The starting design is a 63-residue helical minibinder that lays its second helix across a β-sheet of the target, a peroxynitrite isomerase from Actinomycetes.

Target sequence: MNIDIEVPEGLDPQLTALGWMVGSWEGTGNGTDHDGRDFEFEQRIQFWPGGGPYMYYLAQAFELDADGKPGAMLDMETGFWRPRPDASLEVTLTNSGGWTEVLVGKIQITRIDLRSDAVMRTESASVEHSAGQRLYGKVEGDLMYALDRATTQHELRPHMWARLKRV

Starting binder: LSDRDYSPEMDELLDELEDIVENNPKYANKAQWLQYLVAMAYEPELEELAEEIREFLKKVKAD

A model of the two together, with the target as the first chain:
């Protein structure tokens, strides 16, 4: 699961604001799916600089069963986080559920706010995902986030939230 | 965000949320989601979050 990538010496200057995110993170979270079912998951998130003003992003979530053991993969998504000189942020990602999403937002120290600019789905997408809103933060050294999701059937509402420790 | 002291009122609300997370399965997820929002909140957002938490607690106590 881990990608063995040689990290370039020194970060691109435009990545300085996101430098704290670089590396691997692991932890657990909770969520509610589009039909109201609550679930618990284990997640791994990786960020790796690529040598330019972007970093690679991979997130893998596994639903936990009643005994707290990882079961089926809930989803995975991958893409690029692209900070800009004015502290704005662009994210391009693709989710295993069958959609691609462009998010835009801002970086304020270690708080990151993102919202969907565009979503495209295949006909067989697992959910009619139409929009997202994400809050990321560094809380006592941990990576924490709260993700809202809208579908064609409901407005934005809490979908997944997690707290991950650096590994 | 940052390590900061919360107001005594917010500390009290956070204590009540923790009790729900530990002891009230019906509302535990929503209580936890509110804890996450507070943890990541900017100072100006804390007042609105406190009111949202108070409304949530009233609903829980009325149930």
């Amino acid at each position: 699961m881990n990608i063995d990538i040689e990290v370039p010496e020194g970060l691109d200057p435009q990545l300085t604001a996101l430098g704290w995110m670089v590396g691997s993170w692991e932890g657990t979270g909770n969520g509610t799916d589009h039909d109201g079912r609550d679930f618990e998951f284990e997640q791994r998130i990786q960020f790796w600089p690529g040598g330019g003003p972007y970093m690679y992003y991979l997130a893998q979530a596994f639903e936990l069963d009643a005994d707290g053991k990882p079961g089926a993969m809930l989803d995975m998504e991958t893409g690029f986080w692209r900070p800009r000189p004015d502290a704005s942020l662009e994210v391009t990602l693709t989710n295993s559920g069958g959609w691609t999403e462009v998010l835009v937002g801002k970086i304020q120290i270690t708080r990151i706010d993102l919202r969907s600019d565009a979503v495209m789905r295949t006909e067989s997408a697992s959910v009619e995902h139409s929009a997202g809103q994400r809050l990321y933060g560094k809380v006592e050294g941990d990576l924490m986030y709260a993700l809202d999701r809208a579908t064609t059937q409901h407005e934005l509402r809490p979908h997944m939230w997690a707290r991950l420790k650096r590994v | 965000l940052s390590d900061r002291d919360y107001s005594p009122e917010m500390d009290e609300l956070l204590d009540e949320l923790e009790d729900i997370v530990e002891n009230n399965p019906k509302y535990a997820n929503k209580a936890q989601w509110l804890q996450y929002l507070v943890a990541m909140a900017y100072e100006p957002e804390l007042e609105e979050l406190a009111e949202e938490i108070r409304e949530f607690l009233k609903k829980v106590k009325a149930d």

At one end of the contact, the binder's Asn29, Gln32 and Trp33 gather around target Trp161. Further along the helix, Tyr36, Ala39 and Met40 rest against target Met144. Beyond it, binder Tyr42 and Glu45 meet target Arg111, while near the N-terminus binder Asp3 lies beside target Glu140.

All structures and outcomes here reflect how a prediction model sees the interface, and none is a laboratory measurement. Each trial makes one mutation in the binder and is compared with the reference, the best design so far.

Trial 1 is Ala39Gly, which removes a methyl group resting on target Met144. Predicted binding is much weaker, and the model cannot place the variant with confidence. Glycine probably costs both a nonpolar contact and some stability of the helix.

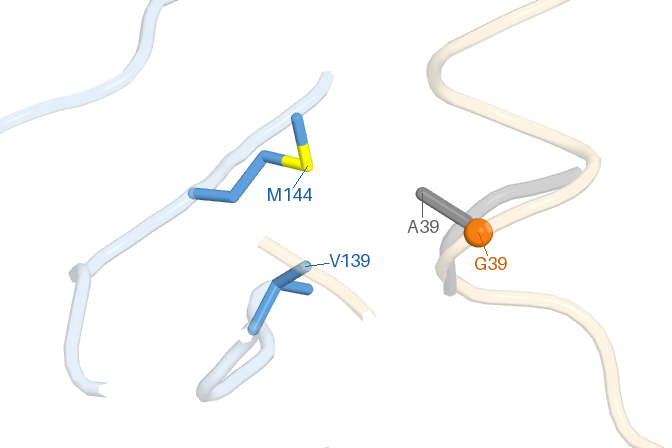
Ala39Gly is overlaid on the reference pose near target Val139 and Met144, with the old side chain gray, the new one orange and target residues blue. Here and below, any dashes link polar atoms that lie close in one sampled model; a bond that most other predictions lack is treated as absent in the text.

Trial 2, Leu37Phe, enlarges a side chain that only grazes target Leu135 and Ala146. The mutation is predicted to be very harmful, and no reliable binding pose emerges. A light contact need not mean spare room: the rigid ring may crowd the target or disturb the binder's own packing.

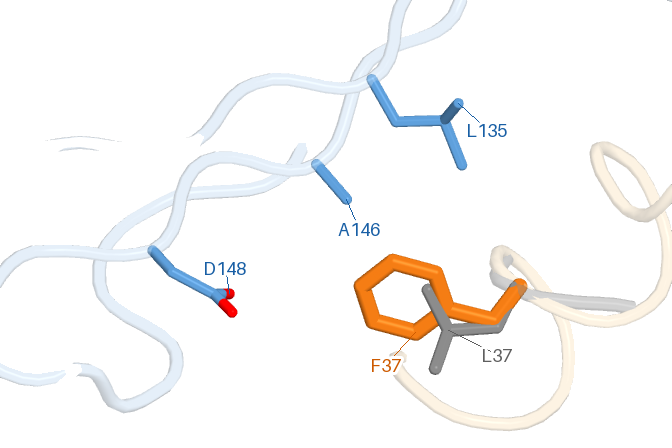
Leu37Phe is overlaid on the reference pose near target Leu135, Ala146 and Asp148.

Trial 3 is Met40Ala. The methionine lies across target Leu135, Tyr136, Gly137, Met144 and Tyr145, and a backbone hydrogen bond links it to target Arg111. The variant comes out far behind in the prediction, with its placement uncertain. A methyl group is presumably too small to cover this patch of sheet.

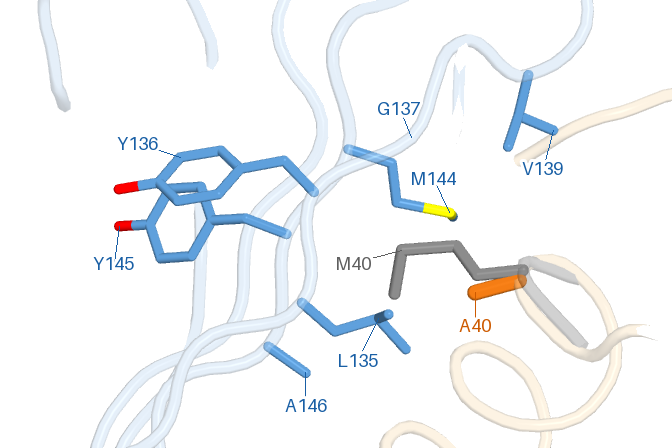
Met40Ala is overlaid on the reference pose near target Leu135, Gly137, Met144 and Tyr145.

Trial 4, Met40Leu, puts a branched side chain on that same patch. This is a much better predicted binder and becomes the reference. Leu40 keeps the bond to Arg111 and the contacts with Gly137, Met144 and Tyr145, though not those with Leu135 and Tyr136. Meanwhile, binder Trp33 gains contact with target Ala146, Leu147 and Asp148. With Trp33 present, the more compact leucine may let the helix settle more closely onto the sheet.

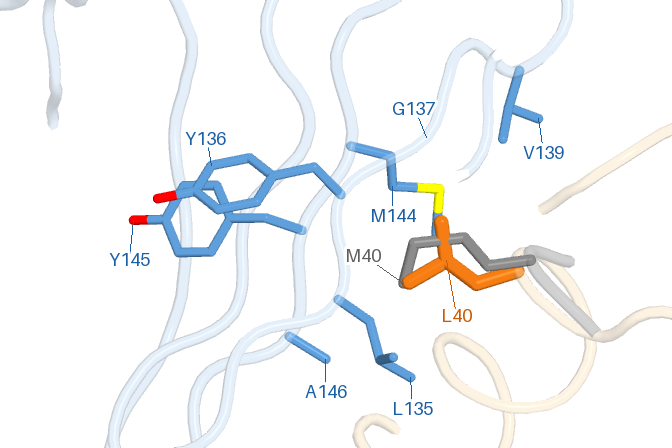
Met40Leu is shown with target Leu135, Gly137, Met144 and Tyr145.

Trial 5 is Tyr42Phe. The tyrosine, in the loop after the second helix, leans on target Gln108 and Arg111 and hydrogen-bonds to the Gln108 backbone. Predicted binding is far weaker, and the model finds no convincing pose. Phenylalanine lacks the hydroxyl, so this reference may depend on that hydrogen bond, though without a pose the explanation is tentative.

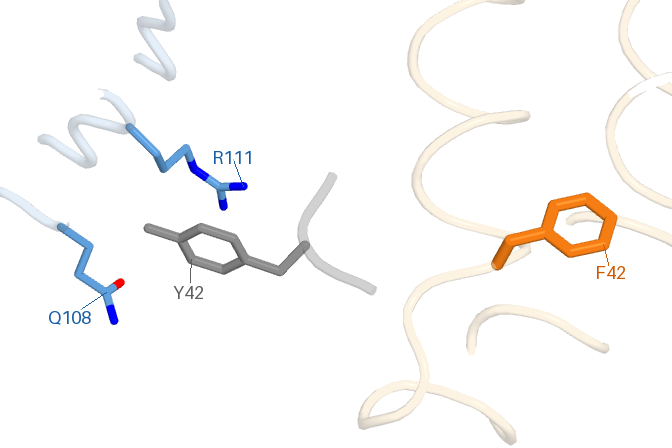
Tyr42Phe is overlaid on the reference pose near target Gln108 and Arg111.

Trial 6, Trp33Arg, replaces a ring that touches target Ala146, Leu147, Asp148, Pro158 and Trp161. The mutation is predicted to be helpful, and the reference now carries both Leu40 and Arg33. The arginine forms a salt bridge with Asp148 while still lying against Pro158 and Trp161. Elsewhere, binder Ala39 reaches target Val139, and binder Gln32 stops packing against Trp161. Arginine likely suits this mixed surface because it offers both a nonpolar stem and a positive tip.

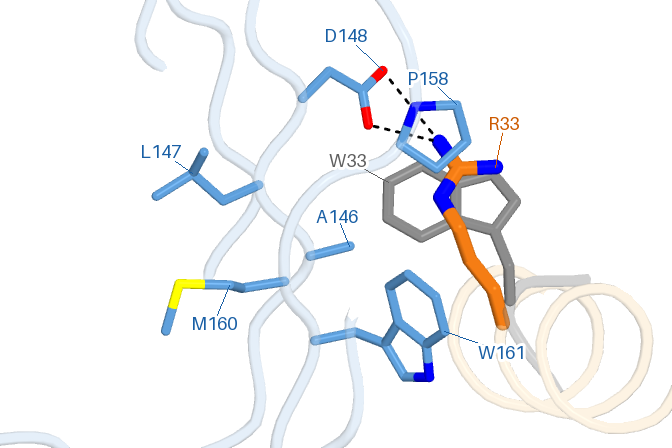
Trp33Arg is shown with target Ala146, Asp148, Pro158 and Trp161.

Trial 7, Glu45Asp, shortens the acidic residue in the third helix that forms a salt bridge with target Arg111. The variant comes out behind in the prediction. Asp45 makes no lasting contact with the target. Its charge is the same, but with one methylene fewer it apparently cannot reach its partner.

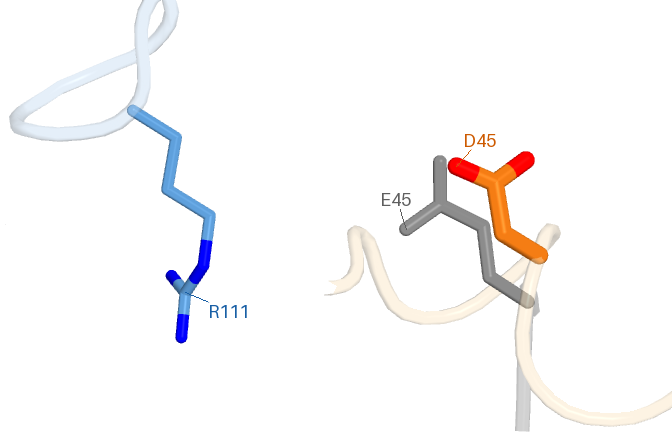
Glu45Asp is shown with target Arg111.

Trial 8 applies Tyr42Phe to the reference containing Arg33, where the tyrosine still touches target Gln108 and Arg111 and bonds to the Gln108 backbone. The mutation is predicted to be harmless but brings no gain, so tyrosine stays. Phe42 keeps the ring contacts and loses the hydrogen bond. Trial 5 made the same mutation with Trp33 present, so the hydroxyl's value seems to depend on the rest of the interface. Perhaps the Arg33 salt bridge steadies the pose enough to make it dispensable.

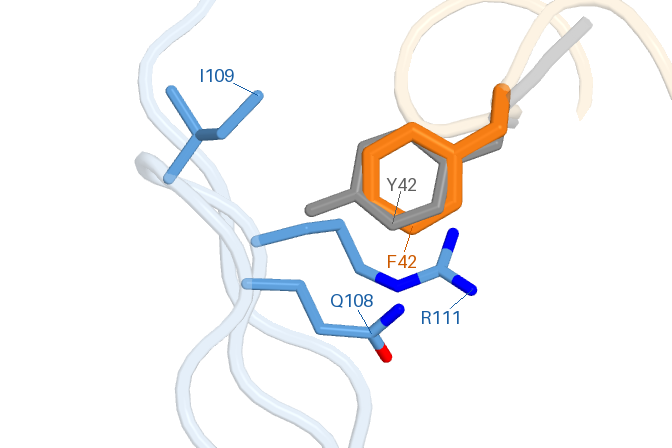
Tyr42Phe is shown with target Gln108, Ile109 and Arg111.

Trial 9, Leu40Met, restores the original residue where leucine covers target Gly137, Met144 and Tyr145. Predicted binding is about the same, and leucine is retained. Methionine keeps those contacts and the bond to Arg111, and again extends to Leu135 and Tyr136. Leucine's large advantage therefore appears with Trp33 but not with Arg33, perhaps because the flexible arginine accommodates either residue.

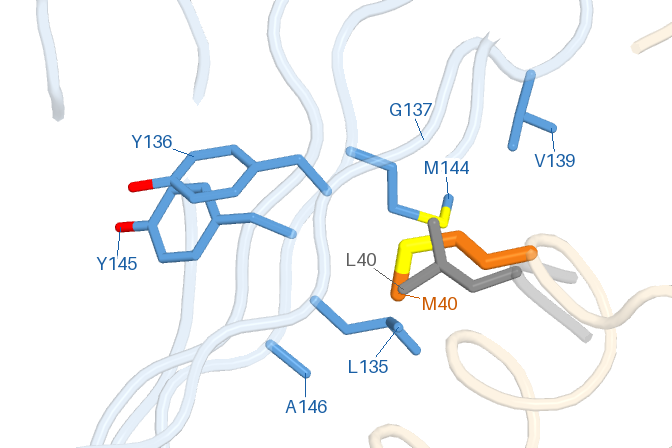
Leu40Met is shown with target Leu135, Tyr136, Gly137, Met144 and Tyr145.

Trial 10 is Leu1Phe, at the binder's N-terminus, where leucine rests on target Gly137, Lys138 and Val139. The variant draws level in the prediction and is not adopted. Phe1 lies on target Met144 instead and makes a backbone hydrogen bond with target Arg163, while binder Asp3 gains one with target Glu140. The terminus seems able to trade one resting place for another of similar value.

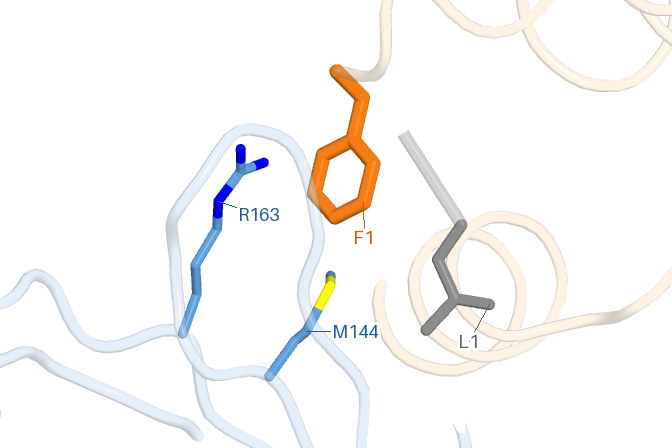
Leu1Phe is shown near target Met144 and Arg163, with the old binder overlaid on the new pose.

Trial 11, Lys30Glu, reverses the charge of a second-helix residue that has no persistent contact with the target. The mutation is predicted to be harmless, and the reference is unchanged. Glu30 finds no partner either, which probably explains why the sign of the charge matters so little.

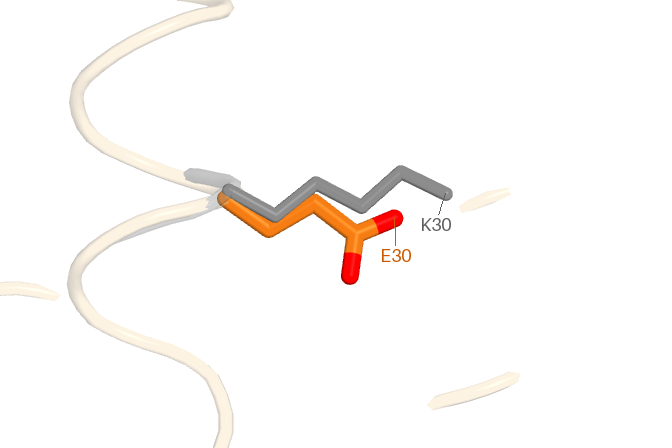
Lys30Glu is shown with no target residue close enough to be drawn.

Trial 12, Asp3Glu, lengthens an acidic side chain that sits near the like charge of target Glu140. The variant is an equally good predicted binder, and aspartate stays. Glu3 touches Glu140 and forms a backbone hydrogen bond with it. Both residues are still negative, however, which may limit the worth of the added contact.

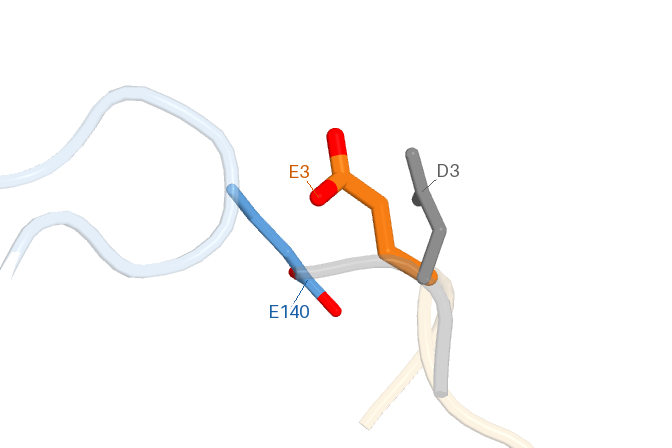
Asp3Glu is shown with target Glu140.

Trial 13, Leu1Met, changes the terminal leucine lying on target Gly137, Lys138 and Val139. Predicted binding is essentially unchanged, and Leu1 is kept. Met1 merely brushes Lys138 and Val139. Since this packing can be moved or loosened without penalty, it probably contributes little.

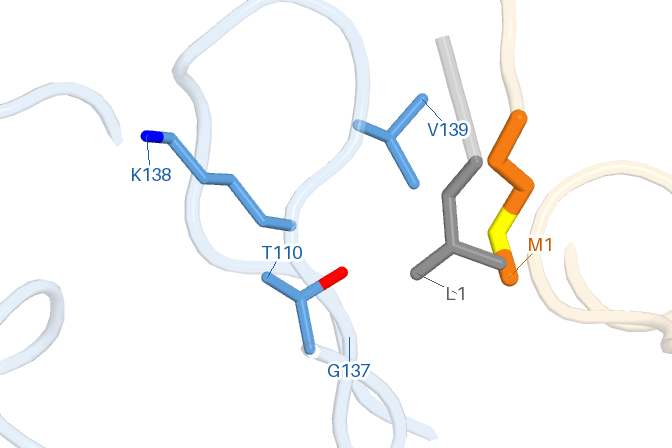
Leu1Met is shown with target Thr110, Gly137, Lys138 and Val139.

Trial 14, Arg33Gln, removes the charge from the residue that pairs with target Asp148 and lies on Pro158 and Trp161. The result is a much poorer predicted binder. Gln33 still touches Pro158 and Trp161, but the salt bridge is gone, as is the contact between binder Ala39 and target Val139. A new hydrogen bond from binder Asn29 to target Asp38 does not compensate. Glutamine offers neither arginine's charge nor tryptophan's broad surface, which may explain the size of the drop.

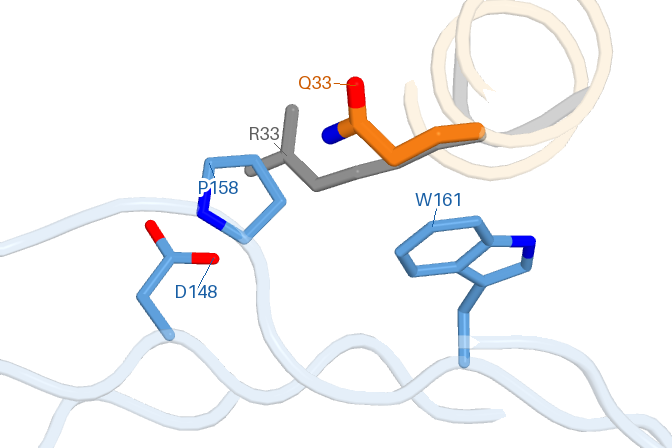
Arg33Gln is shown with target Asp148, Pro158 and Trp161.

Trial 15, Leu40Ala, trims the side chain covering target Gly137, Met144 and Tyr145. The mutation is predicted to be very harmful. Ala40 keeps the backbone bond to Arg111 but otherwise touches only Leu135. Binder Ala39 loses target Met144, and binder Gln32 loses its hydrogen bond to target Trp161. New polar contacts appear, including a salt bridge between binder Lys30 and target Asp38. The helix seems to shift when position 40 is underfilled, and those contacts fail to replace the lost packing.

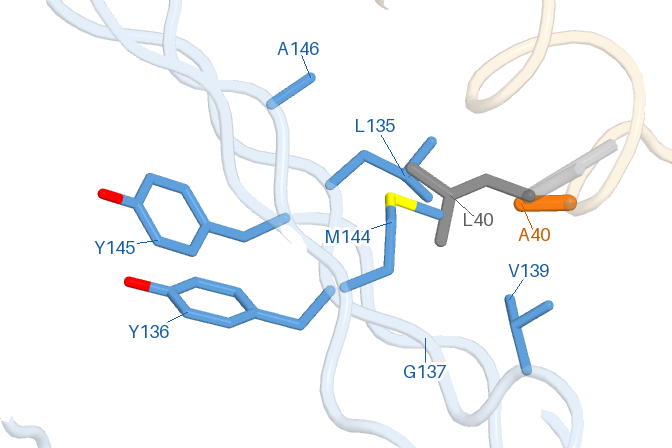
Leu40Ala is shown with target Leu135, Gly137, Met144 and Tyr145.

Trial 16, Leu40Ser, places a small polar residue where leucine meets the same patch. The variant comes out far behind in the prediction and has no dependable pose. Serine likely shares alanine's lack of bulk, and it also brings a hydroxyl to a largely nonpolar surface.

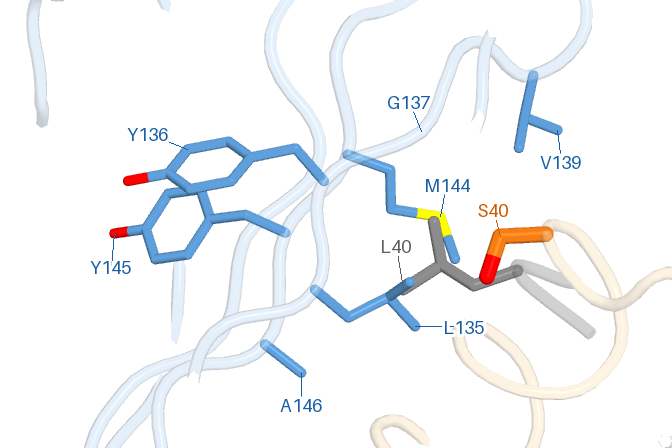
Leu40Ser is overlaid on the reference pose near target Leu135, Gly137, Met144 and Tyr145.

Trial 17, Arg33Lys, changes the positive group that pairs with target Asp148 beside Pro158 and Trp161. Predicted binding is much weaker. Lys33 keeps the salt bridge and the Pro158 contact, and touches Ala146, but it leaves Trp161. Binder Gln32 regains packing on Trp161, while binder Tyr36 loses target Arg163 and Ala39 loses Val139. Charge alone appears insufficient. Arginine and tryptophan both have broad, flat groups that can lie against neighboring rings, a feature lysine and glutamine supply less well.

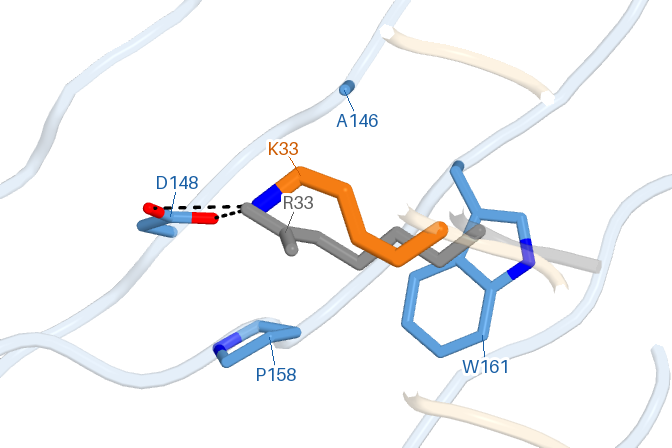
Arg33Lys is shown with target Ala146, Asp148, Pro158 and Trp161.

The best design overall is the reference from trial 6, carrying Met40Leu and Trp33Arg. Its predicted binding is much stronger than that of the starting design, and its interface is modelled with confidence.

Final binder: LSDRDYSPEMDELLDELEDIVENNPKYANKAQRLQYLVALAYEPELEELAEEIREFLKKVKAD

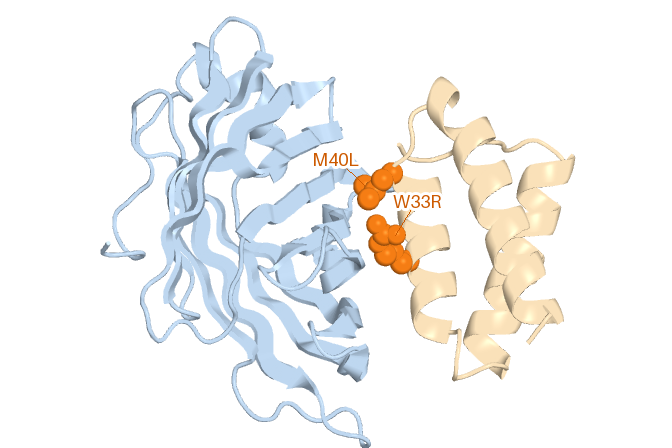
The final complex is shown with the target pale blue, the binder pale orange and the mutated side chains Arg33 and Leu40 as orange spheres.

For this target, the predictions favor a helix anchored to the sheet at binder positions 33 and 40. Position 33 does best with arginine, which pairs with target Asp148 while covering Pro158 and Trp161. Tryptophan does less well, and lysine and glutamine are poor substitutes. Position 40 needs a sizeable nonpolar side chain over target Gly137, Met144 and Tyr145. Leucine works with either tryptophan or arginine at 33, methionine matches it only alongside arginine, and alanine and serine should be avoided.

Around these anchors, the predictions favor alanine over glycine at binder position 39 and leucine over phenylalanine at 37, both tested only in the starting design. Target Arg111 is best met by an aromatic ring at 42, with tyrosine the safer choice, and by an acid with glutamate's reach at 45. Binder Asn29, Gln32 and Tyr36 keep contact with target Trp161, but their requirements remain untested. Positions 1, 3 and 30 tolerate the mutations tried and gain nothing from them.